A nanobody against a copper/zinc superoxide dismutase domain protein from Bdelloidea

A lysine on one of the target's beta strands was the most distinctive residue of this site, offering both a charged tip and a long hydrocarbon stem amid methionines, small hydrophobic residues and an aspartate. The target was a superoxide dismutase copper/zinc binding domain-containing protein from Bdelloidea, and the binder was a 118-residue nanobody. All structures and outcomes here were predicted and scored at the interface by computer, not measured.

Target sequence, possibly one domain of the protein: MPSQQDSATVRAVCGLKGGENNTIQGVIHFAQMIGMNQMKITGEIQGLPIDRKYSIHVHEFGDLTNGPVSTGNRFNPEKQVSNTSKDQTSYVGDEFGNLQVNQEGLAKIDVIDKRLTIFGPSSIIGRSVVVIDEKEEELTRVETEENKGSTTAGTNRLAAGVIGICQ

Starting nanobody: EVQLLESGGGEVQPGGSLRLSCAASGFTFSDAWMHWYRQAPGKQREWVSTINTRGNTLYAESVKGRFTISRDNAKNTLYLQMSSLRAEDTAVYYCARDDKYSLDPAVWGQGTLVTVKP

Here is the predicted structure of the unmutated complex.
Amino acid sequence: MPSQQDSATVRAVCGLKGGENNTIQGVIHFAQMIGMNQMKITGEIQGLPIDRKYSIHVHEFGDLTNGPVSTGNRFNPEKQVSNTSKDQTSYVGDEFGNLQVNQEGLAKIDVIDKRLTIFGPSSIIGRSVVVIDEKEEELTRVETEENKGSTTAGTNRLAAGVIGICQ
Amino acid sequence: EVQLLESGGGEVQPGGSLRLSCAASGFTFSDAWMHWYRQAPGKQREWVSTINTRGNTLYAESVKGRFTISRDNAKNTLYLQMSSLRAEDTAVYYCARDDKYSLDPAVWGQGTLVTVKP
């Protein structure tokens, strides 16, 4: 049972930047009580082109030396593969929900996540958040040989940022 | 100015039900994470439940399955439906608004007393 005296909250933040001249900008906040497995994730991303579909995920590395490309693969500490069910994901899942962009190019994030953590060996601290422009056609393609050796699927990484501890 | 006004407390028999309400004003209610806390006599205030802006909910283990938090953004009102009440649920119940980016409540109501008769 958490209490205010023993329920210190650890906070993290990710500043997102991307697009030409950094026109895409956002801030994602993370809060988790010590000893709890639920994390509050809130934030806003602006400057997103309208009439498009986006996804957003945690990636393995907070390495931005080659922009969003150097962040590596989507972070999946459980190493599960999507091999038993169509709706089973091999990743930490929908950690940020579906990203909905309004008519002003603004997307808000407001979720409770039960899979990511700031604590322990699977901590997201020092990893990255990546925003991906996903066309509907690419999202609905049958996942056959395209997941292995495909050169272009999922390469539209528009923005990224490193997750760091904050006050 | 931000105000939170709880109501709906009272006396109830064990196994009974109550619905608490919290009327909110002075801020954009639909943009806020909201909490219920409670404080039993002689004890520290403890977290009960949380609801985010999209209606996703969290519960303390001691109330999971018996209490339901909900919100009506058109009426700027937060609710706590309590069922299967027990003597240990006797407490002053507080409505609280979260800090924008933390889990630490920033604004509190005055509380409403719930007494579960022995």
């Amino acid at each position: 049972m958490p209490s205010q005296q023993d329920s210190a909250t650890v906070r993290a933040v990710c500043g997102l930047k991307g697009g030409e001249n950094n026109t895409i900008q956002g801030v994602i906040h993370f809060a988790q009580m010590i000893g709890m497995n639920q994390m509050k994730i809130t934030g806003e991303i602006q400057g997103l082109p309208i009439d498009r579909k986006y996804s957003i995920h945690v990636h393995e590395f907070g390495d931005l030396t080659n922009g969003p490309v150097s962040t590596g693969n989507r972070f999946n500490p459980e190493k599960q593969v999507s091999n038993t069910s169509k709706d089973q994901t091999s990743y930490v899942g929908d950690e940020f929900g579906n990203l909905q962009v309004n008519q002003e190019g603004l997307a808000k994030i407001d979720v409770i996540d039960k899979r990511l953590t700031i604590f322990g060996p699977s901590s997201i601290i020092g990893r990255s958040v990546v925003v991906i422009d996903e066309k509907e056609e690419e999202l609905t393609r049958v996942e056959t040989e395209e997941n292995k050796g495909s050169t272009t699927a999922g390469t539209n990484r528009l923005a990224a940022g490193v997750i760091g501890i904050c006050q | 100015e931000v105000q939170l006004l709880e109501s709906g407390g009272g006396e109830v028999q064990p196994g009974g039900s109550l619905r608490l309400s919290c009327a909110a004003s002075g801020f954009t209610f639909s943009d806020a994470w909201m909490h219920w806390y409670r404080q039993a006599p002689g004890k520290q205030r403890e977290w009960v439940s949380t609801i985010n802006t999209r209606g996703n909910t969290l519960y303390a283990e001691s109330v999971k399955g018996r209490f339901t938090i909900s919100r009506d953004n058109a009426k700027n009102t937060l609710y706590l439906q309590m069922s299967s009440l027990r003597a240990e649920d006797t407490a002053v119940y507080y409505c609280a608004r979260d800090d924008k980016y933390s889990l630490d409540p920033a604004v509190w109501g005055q509380g409403t007393l719930v007494t579960v008769k022995p």

Numbering ran sequentially along each chain, without an antibody scheme. The lysine, target K40, formed a salt bridge with binder D98 and hydrogen bonds with the CDR3 backbone. In CDR2, N52 and T53 hydrogen-bonded to target D110, while W33 of CDR1 lay against both K40 and D110. Each trial made two swaps in the best nanobody so far, the incumbent.

Trial 1 made T53F and N56W in CDR2, and the result was inferior by the score. T53 had hydrogen-bonded to target D110, while N56 only grazed D110 and I112. The variant could not be placed reliably on the target, perhaps because phenylalanine lacked the bonding hydroxyl or because two large rings crowded the loop.

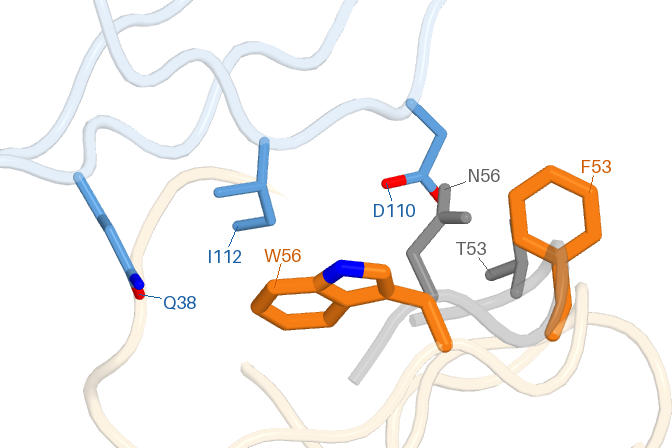
Binder swaps N56W and T53F near target Q38, D110 and I112, with old side chains gray, new ones orange and target residues blue. In every panel, a dashed line is a polar contact in that particular model; the text follows the consensus of the predictions, so the two can differ.

Trial 2 paired T53N with Y101F in CDR3 and gave a poorer predicted binder. It altered the same partner of target D110 and removed the hydroxyl from a ring resting on target H29 and T42. Both changes were chemically mild, yet no dependable complex emerged to show which mattered.

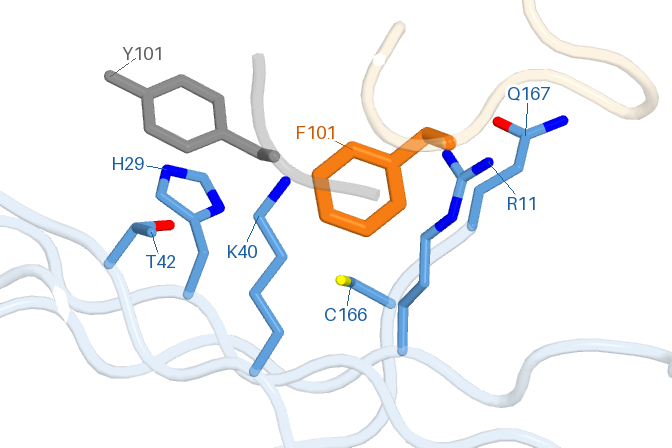
Y101F near target H29 and T42, with the variant laid onto the incumbent's pose.

In trial 3, D98Q and Y101I proved inferior by the score. Glutamine removed the charge that had paired with target K40, and isoleucine replaced the flat ring against target H29 and T42. The binding mode became uncertain, and either loss could have contributed.

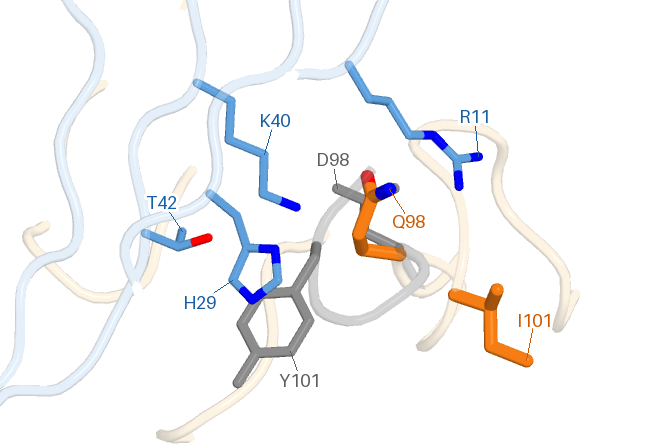
Y101I and D98Q overlaid on the incumbent's pose, beside target H29, K40 and T42.

Trial 4, R54K with Y101S, produced a poorer predicted binder. R54 in CDR2 had hydrogen-bonded to the backbone of target K108. Lysine kept the charge with less reach, and serine was probably too small to reproduce the tyrosine's packing, although the model was too uncertain to confirm this.

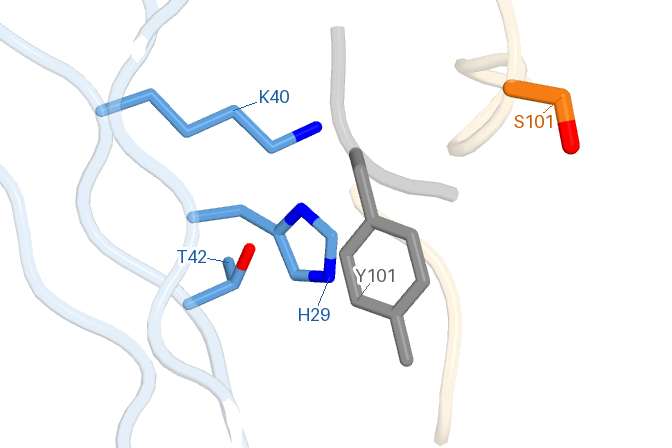
Y101S beside target H29, K40 and T42, superimposed on the incumbent's pose.

Trial 5 introduced D99E and L103W in CDR3, and the variant was superior by the score. L103 had rested against target A31, M33 and K40. Tryptophan kept those contacts and extended to M36, Q38 and M39. E99 retained the backbone hydrogen bond to target K40, and binder K100 gained one. The broad indole ring seemed the likelier source of the gain, since it covered more of a methionine-rich surface, but neither swap was tested alone. Both were carried forward.

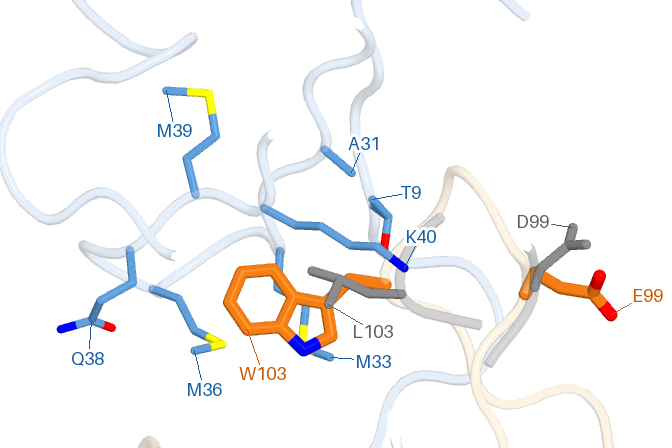
L103W and D99E among target A31, M33, M36, Q38, M39 and K40.

With Y101L and S102Y, trial 6 yielded a far poorer predicted binder. Y101 had lain against target H29, while S102 touched target R11 and bonded through its backbone to K40. No trustworthy pose remained. A tyrosine may not have fitted where serine held the loop close, and leucine may have been a poor substitute for the neighbouring ring.

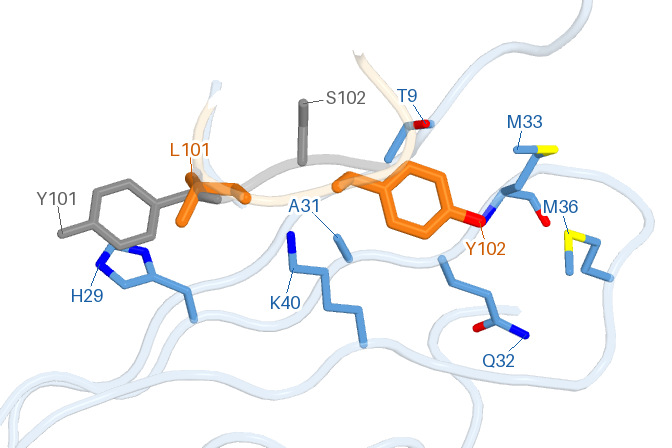
S102Y and Y101L with target T9, H29, A31 and K40.

Trial 7 combined D98K and D104Y and came out far inferior by the score. The first swap put a positive charge where aspartate had paired with target K40. The second replaced a CDR3 residue that by then touched target S7 and hydrogen-bonded to T9. Repulsion and a lost polar contact were plausible causes, though the complex could not be modelled with confidence.

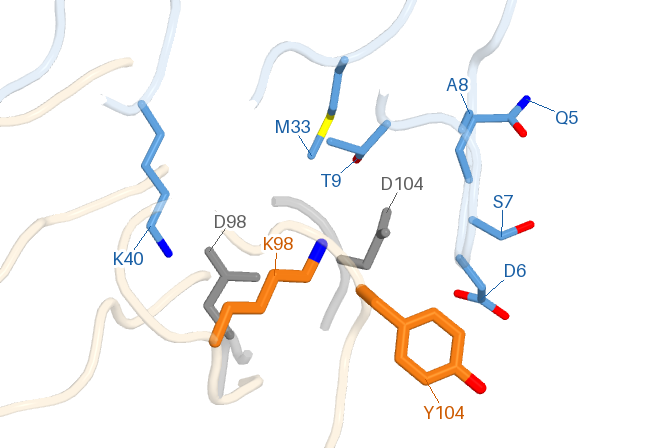
D104Y and D98K laid onto the incumbent's pose, near target S7, T9 and K40.

Trial 8 combined D98L and K100P and gave a far better predicted binder. Leucine gave up the salt bridge and scarcely reached target K40, while P100 kept the backbone hydrogen bond to it. Elsewhere, binder W103 gained a hydrogen bond to the backbone of target A31 and packing against Q32, and framework W47 lost its contact with target M36.

The contacts of the swapped residues did not explain so large a gain. Proline restricts the backbone and may have settled CDR3 into a shape that seated W103 better, and leucine may have been easier to shield from water than aspartate. Their shares could not be separated, and both joined E99 and W103 in the incumbent.

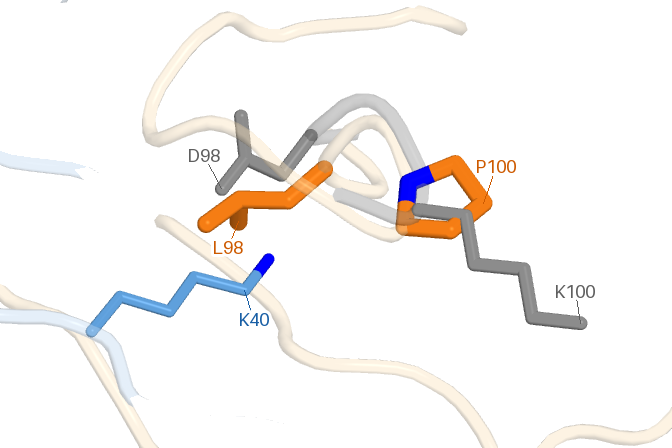
K100P and D98L beside target K40.

The CDR2 swaps of trial 9, N52D and T53P, left the design far inferior by the score. N52 had bonded to both the side chain and backbone of target D110, with T53 bonding alongside. Aspartate would have set like charges together, and proline offered neither a hydroxyl nor a backbone NH. The prediction found no convincing placement.

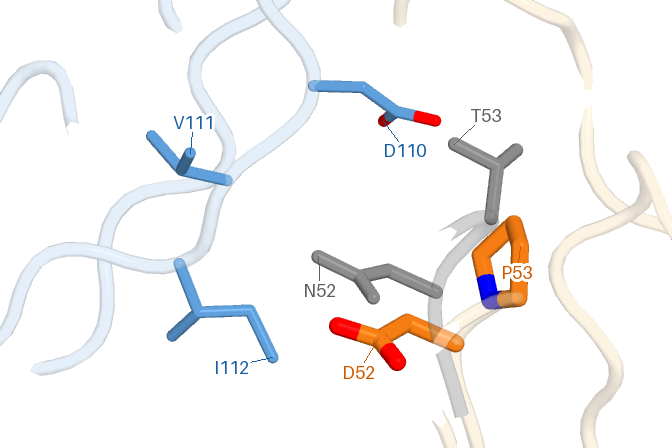
N52D and T53P facing target D110, V111 and I112.

Trial 10 made R54K and S102T, for a poorer predicted binder. K54 still lay against target D110 but lost the arginine's hydrogen bond to the K108 backbone. T102 preserved the backbone bond to target K40, while its packing moved from T9 to R11. The missing bond was a reasonable suspect and fitted trial 4, but R54K had a companion swap both times.

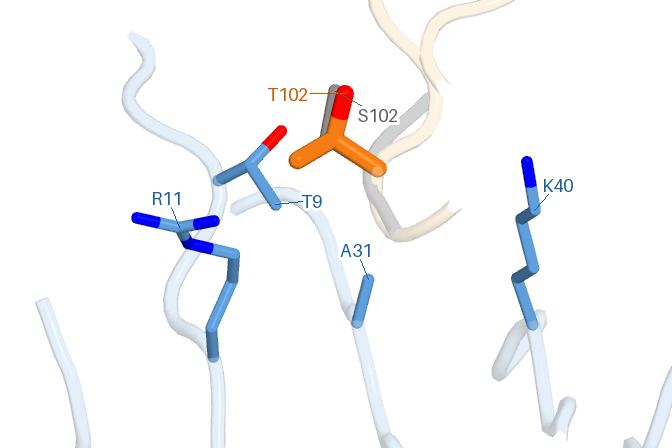
S102T among target T9, R11, A31 and K40.

In trial 11, L98D and E99D restored two starting residues, and the variant was far inferior by the score. L98 had hardly touched target K40 and E99 had bonded to it through the backbone, yet the pose became unreliable. Both aspartates had been compatible with the starting interface, so their cost probably depended on the loop now containing P100 and W103.

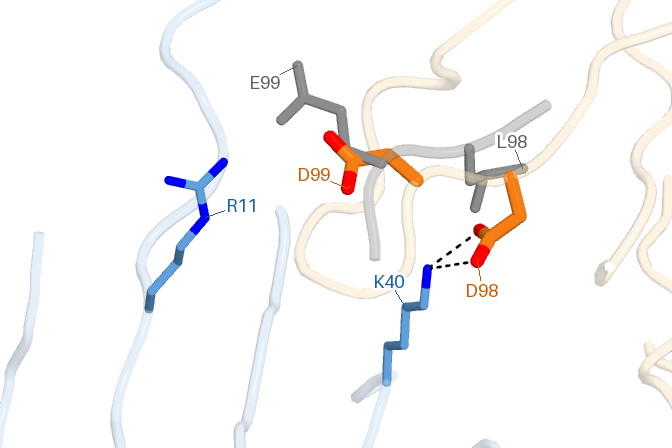
E99D and L98D near target R11 and K40.

A far poorer predicted binder came from trial 12's pairing?

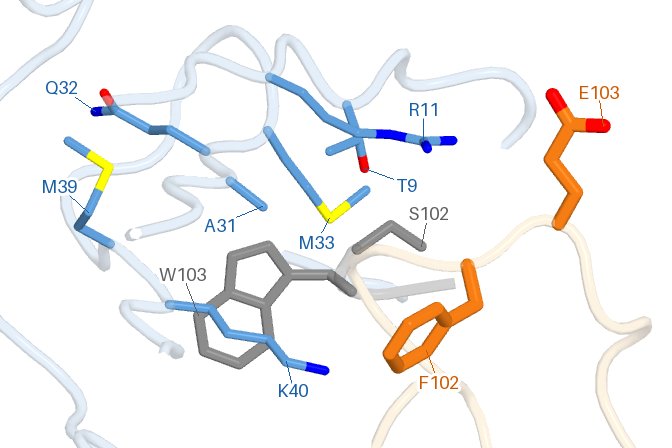
W103E and S102F superimposed on the incumbent's pose, near target T9, A31, M33 and K40.

Trial 13 paired N56V with W103Y and was far inferior by the score. The nanobody adopted a different pose, with Y103 touching target S123 and bonding to the I125 backbone, and V56 brushing Q4, S7 and A8. Since N56 had made little contact, the shift suggested that a smaller aromatic ring could not hold the tryptophan's place.

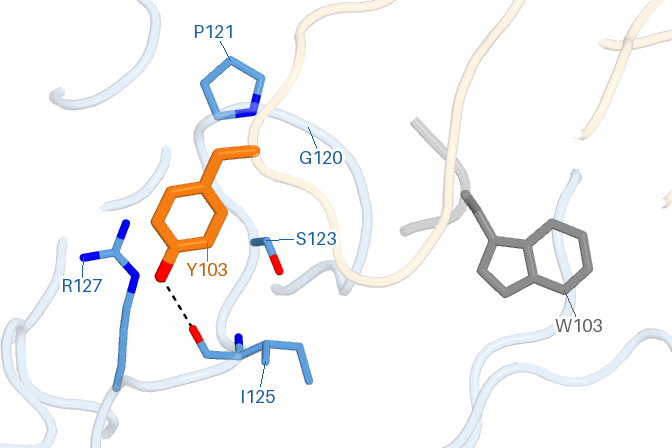
W103Y near target S123, I125 and R127, with the incumbent laid onto the new pose.

L58V and L98Q, in trial 14, made a far poorer predicted binder. L58 in CDR2 had covered target Q38 and I112, which the shorter valine might not have reached. L98 had little direct contact to lose, so any harm from glutamine may have arisen within the loop. No well-defined complex was available to distinguish these explanations.

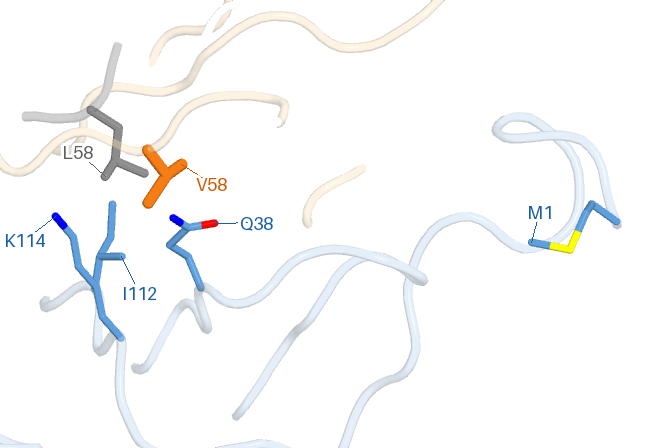
L58V beside target M1, Q38, I112 and K114.

Trial 15 brought in W33K and Y101L, with a result far inferior by the score. Binder W33 had spanned target K40, T42, D110, V111 and I112 and hydrogen-bonded to D110. Lysine could in principle have paired with that aspartate, but it lacked the broad ring and would have sat near K40's positive charge. The ring against target H29 was also gone, and the placement was uncertain.

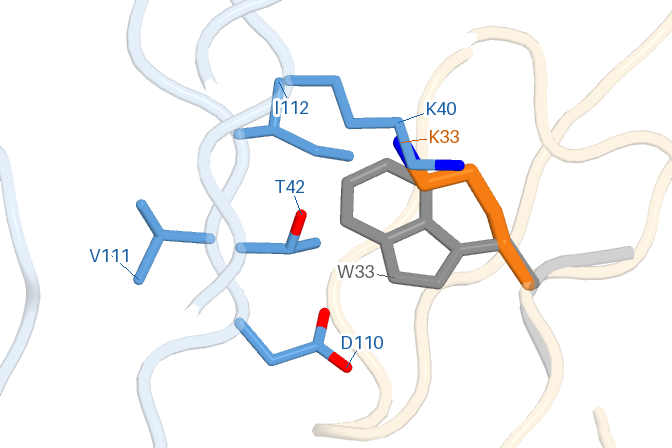
W33K overlaid on the incumbent's pose, with target K40, T42, D110, V111 and I112.

Trial 16 made E99W and W103I, and the design was a far poorer predicted binder. Isoleucine could neither match the indole's area nor offer a side-chain hydrogen bond to target A31. A tryptophan at position 99, whose backbone had bonded to target K40, evidently did not compensate, and no credible pose resulted.

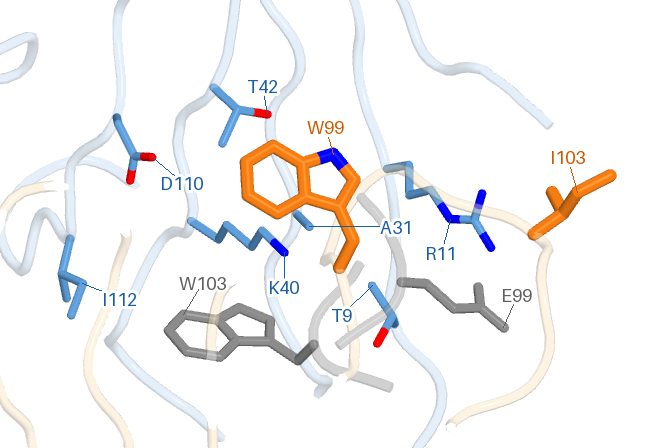
W103I and E99W laid onto the incumbent's pose, near target A31, K40 and I112.

In trial 17, E99D and D104E were inferior by the score. Both kept their charge, and the hydrogen bonds to target K40 and T9 persisted, so the contacts did not explain the decline. Because the pose survived E99D here, L98D seemed the likelier cause of the larger loss in trial 11.

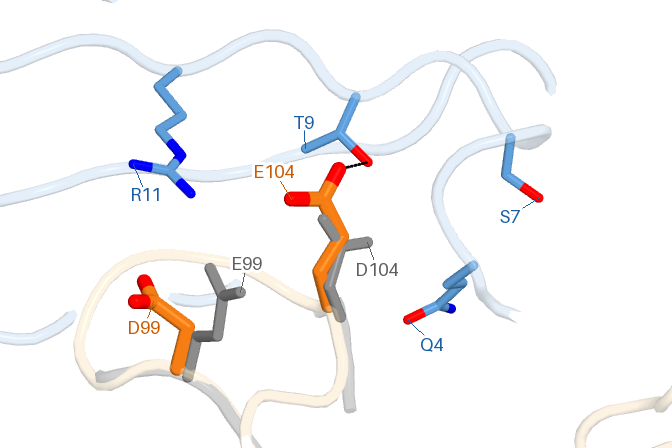
D104E and E99D with target Q4, S7, T9 and R11.

Trial 18 combined T57R in CDR2 with W103R and produced a far poorer predicted binder. T57 had only grazed target I112, and in a changed pose R57 grazed Q4. R103 bonded to the backbone of target I125, close to the like charge of R127. Arginine was presumably ill suited to the tryptophan's largely nonpolar patch beside K40.

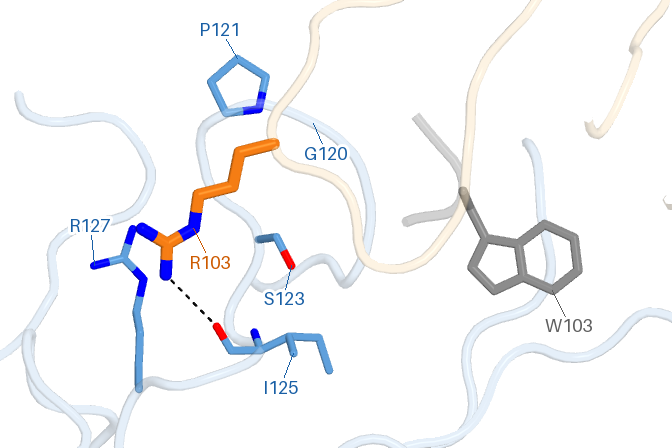
W103R near target S123, I125 and R127, with the incumbent superimposed on the new pose.

The best design overall was that of trial 8, carrying D98L, D99E, K100P and L103W. It was a far better predicted binder than the start, with a confidently modelled interface that also included framework Q44 against target Q5 and framework W47 against target M1.

Final nanobody: EVQLLESGGGEVQPGGSLRLSCAASGFTFSDAWMHWYRQAPGKQREWVSTINTRGNTLYAESVKGRFTISRDNAKNTLYLQMSSLRAEDTAVYYCARLEPYSWDPAVWGQGTLVTVKP

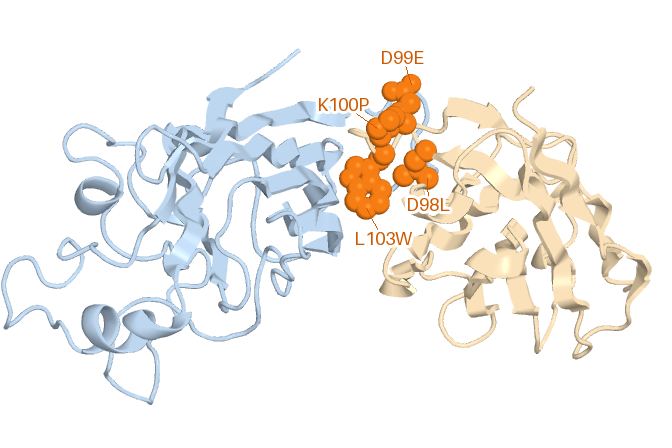
The final complex, with the target pale blue, the binder pale orange and side chains that differ from the start as orange spheres.

The predictions favored a binder with two tryptophans against target K40: W33 reaching toward D110 and I112, and W103 covering the patch around A31, M33 and M39. They also favored a CDR3 that bonded to K40 through its backbone at positions 99, 100 and 102. Leucine at 98 together with proline at 100 served better than the arrangement with a salt bridge. Around this core, the preferred binder kept glutamate at 99, tyrosine at 101 against target H29, a small serine at 102 and aspartate at 104 bonding to target T9. In CDR2 it kept neutral hydrogen-bond donors at 52 and 53 for target D110, arginine at 54 for the K108 backbone and leucine at 58 over I112.

The predictions disfavored smaller or charged replacements for either tryptophan, bulky rings at 102, like charges facing target K40 or D110, and a polar residue at 98 once the proline was present. Because every swap came in a pair, these preferences for individual positions remained inferences.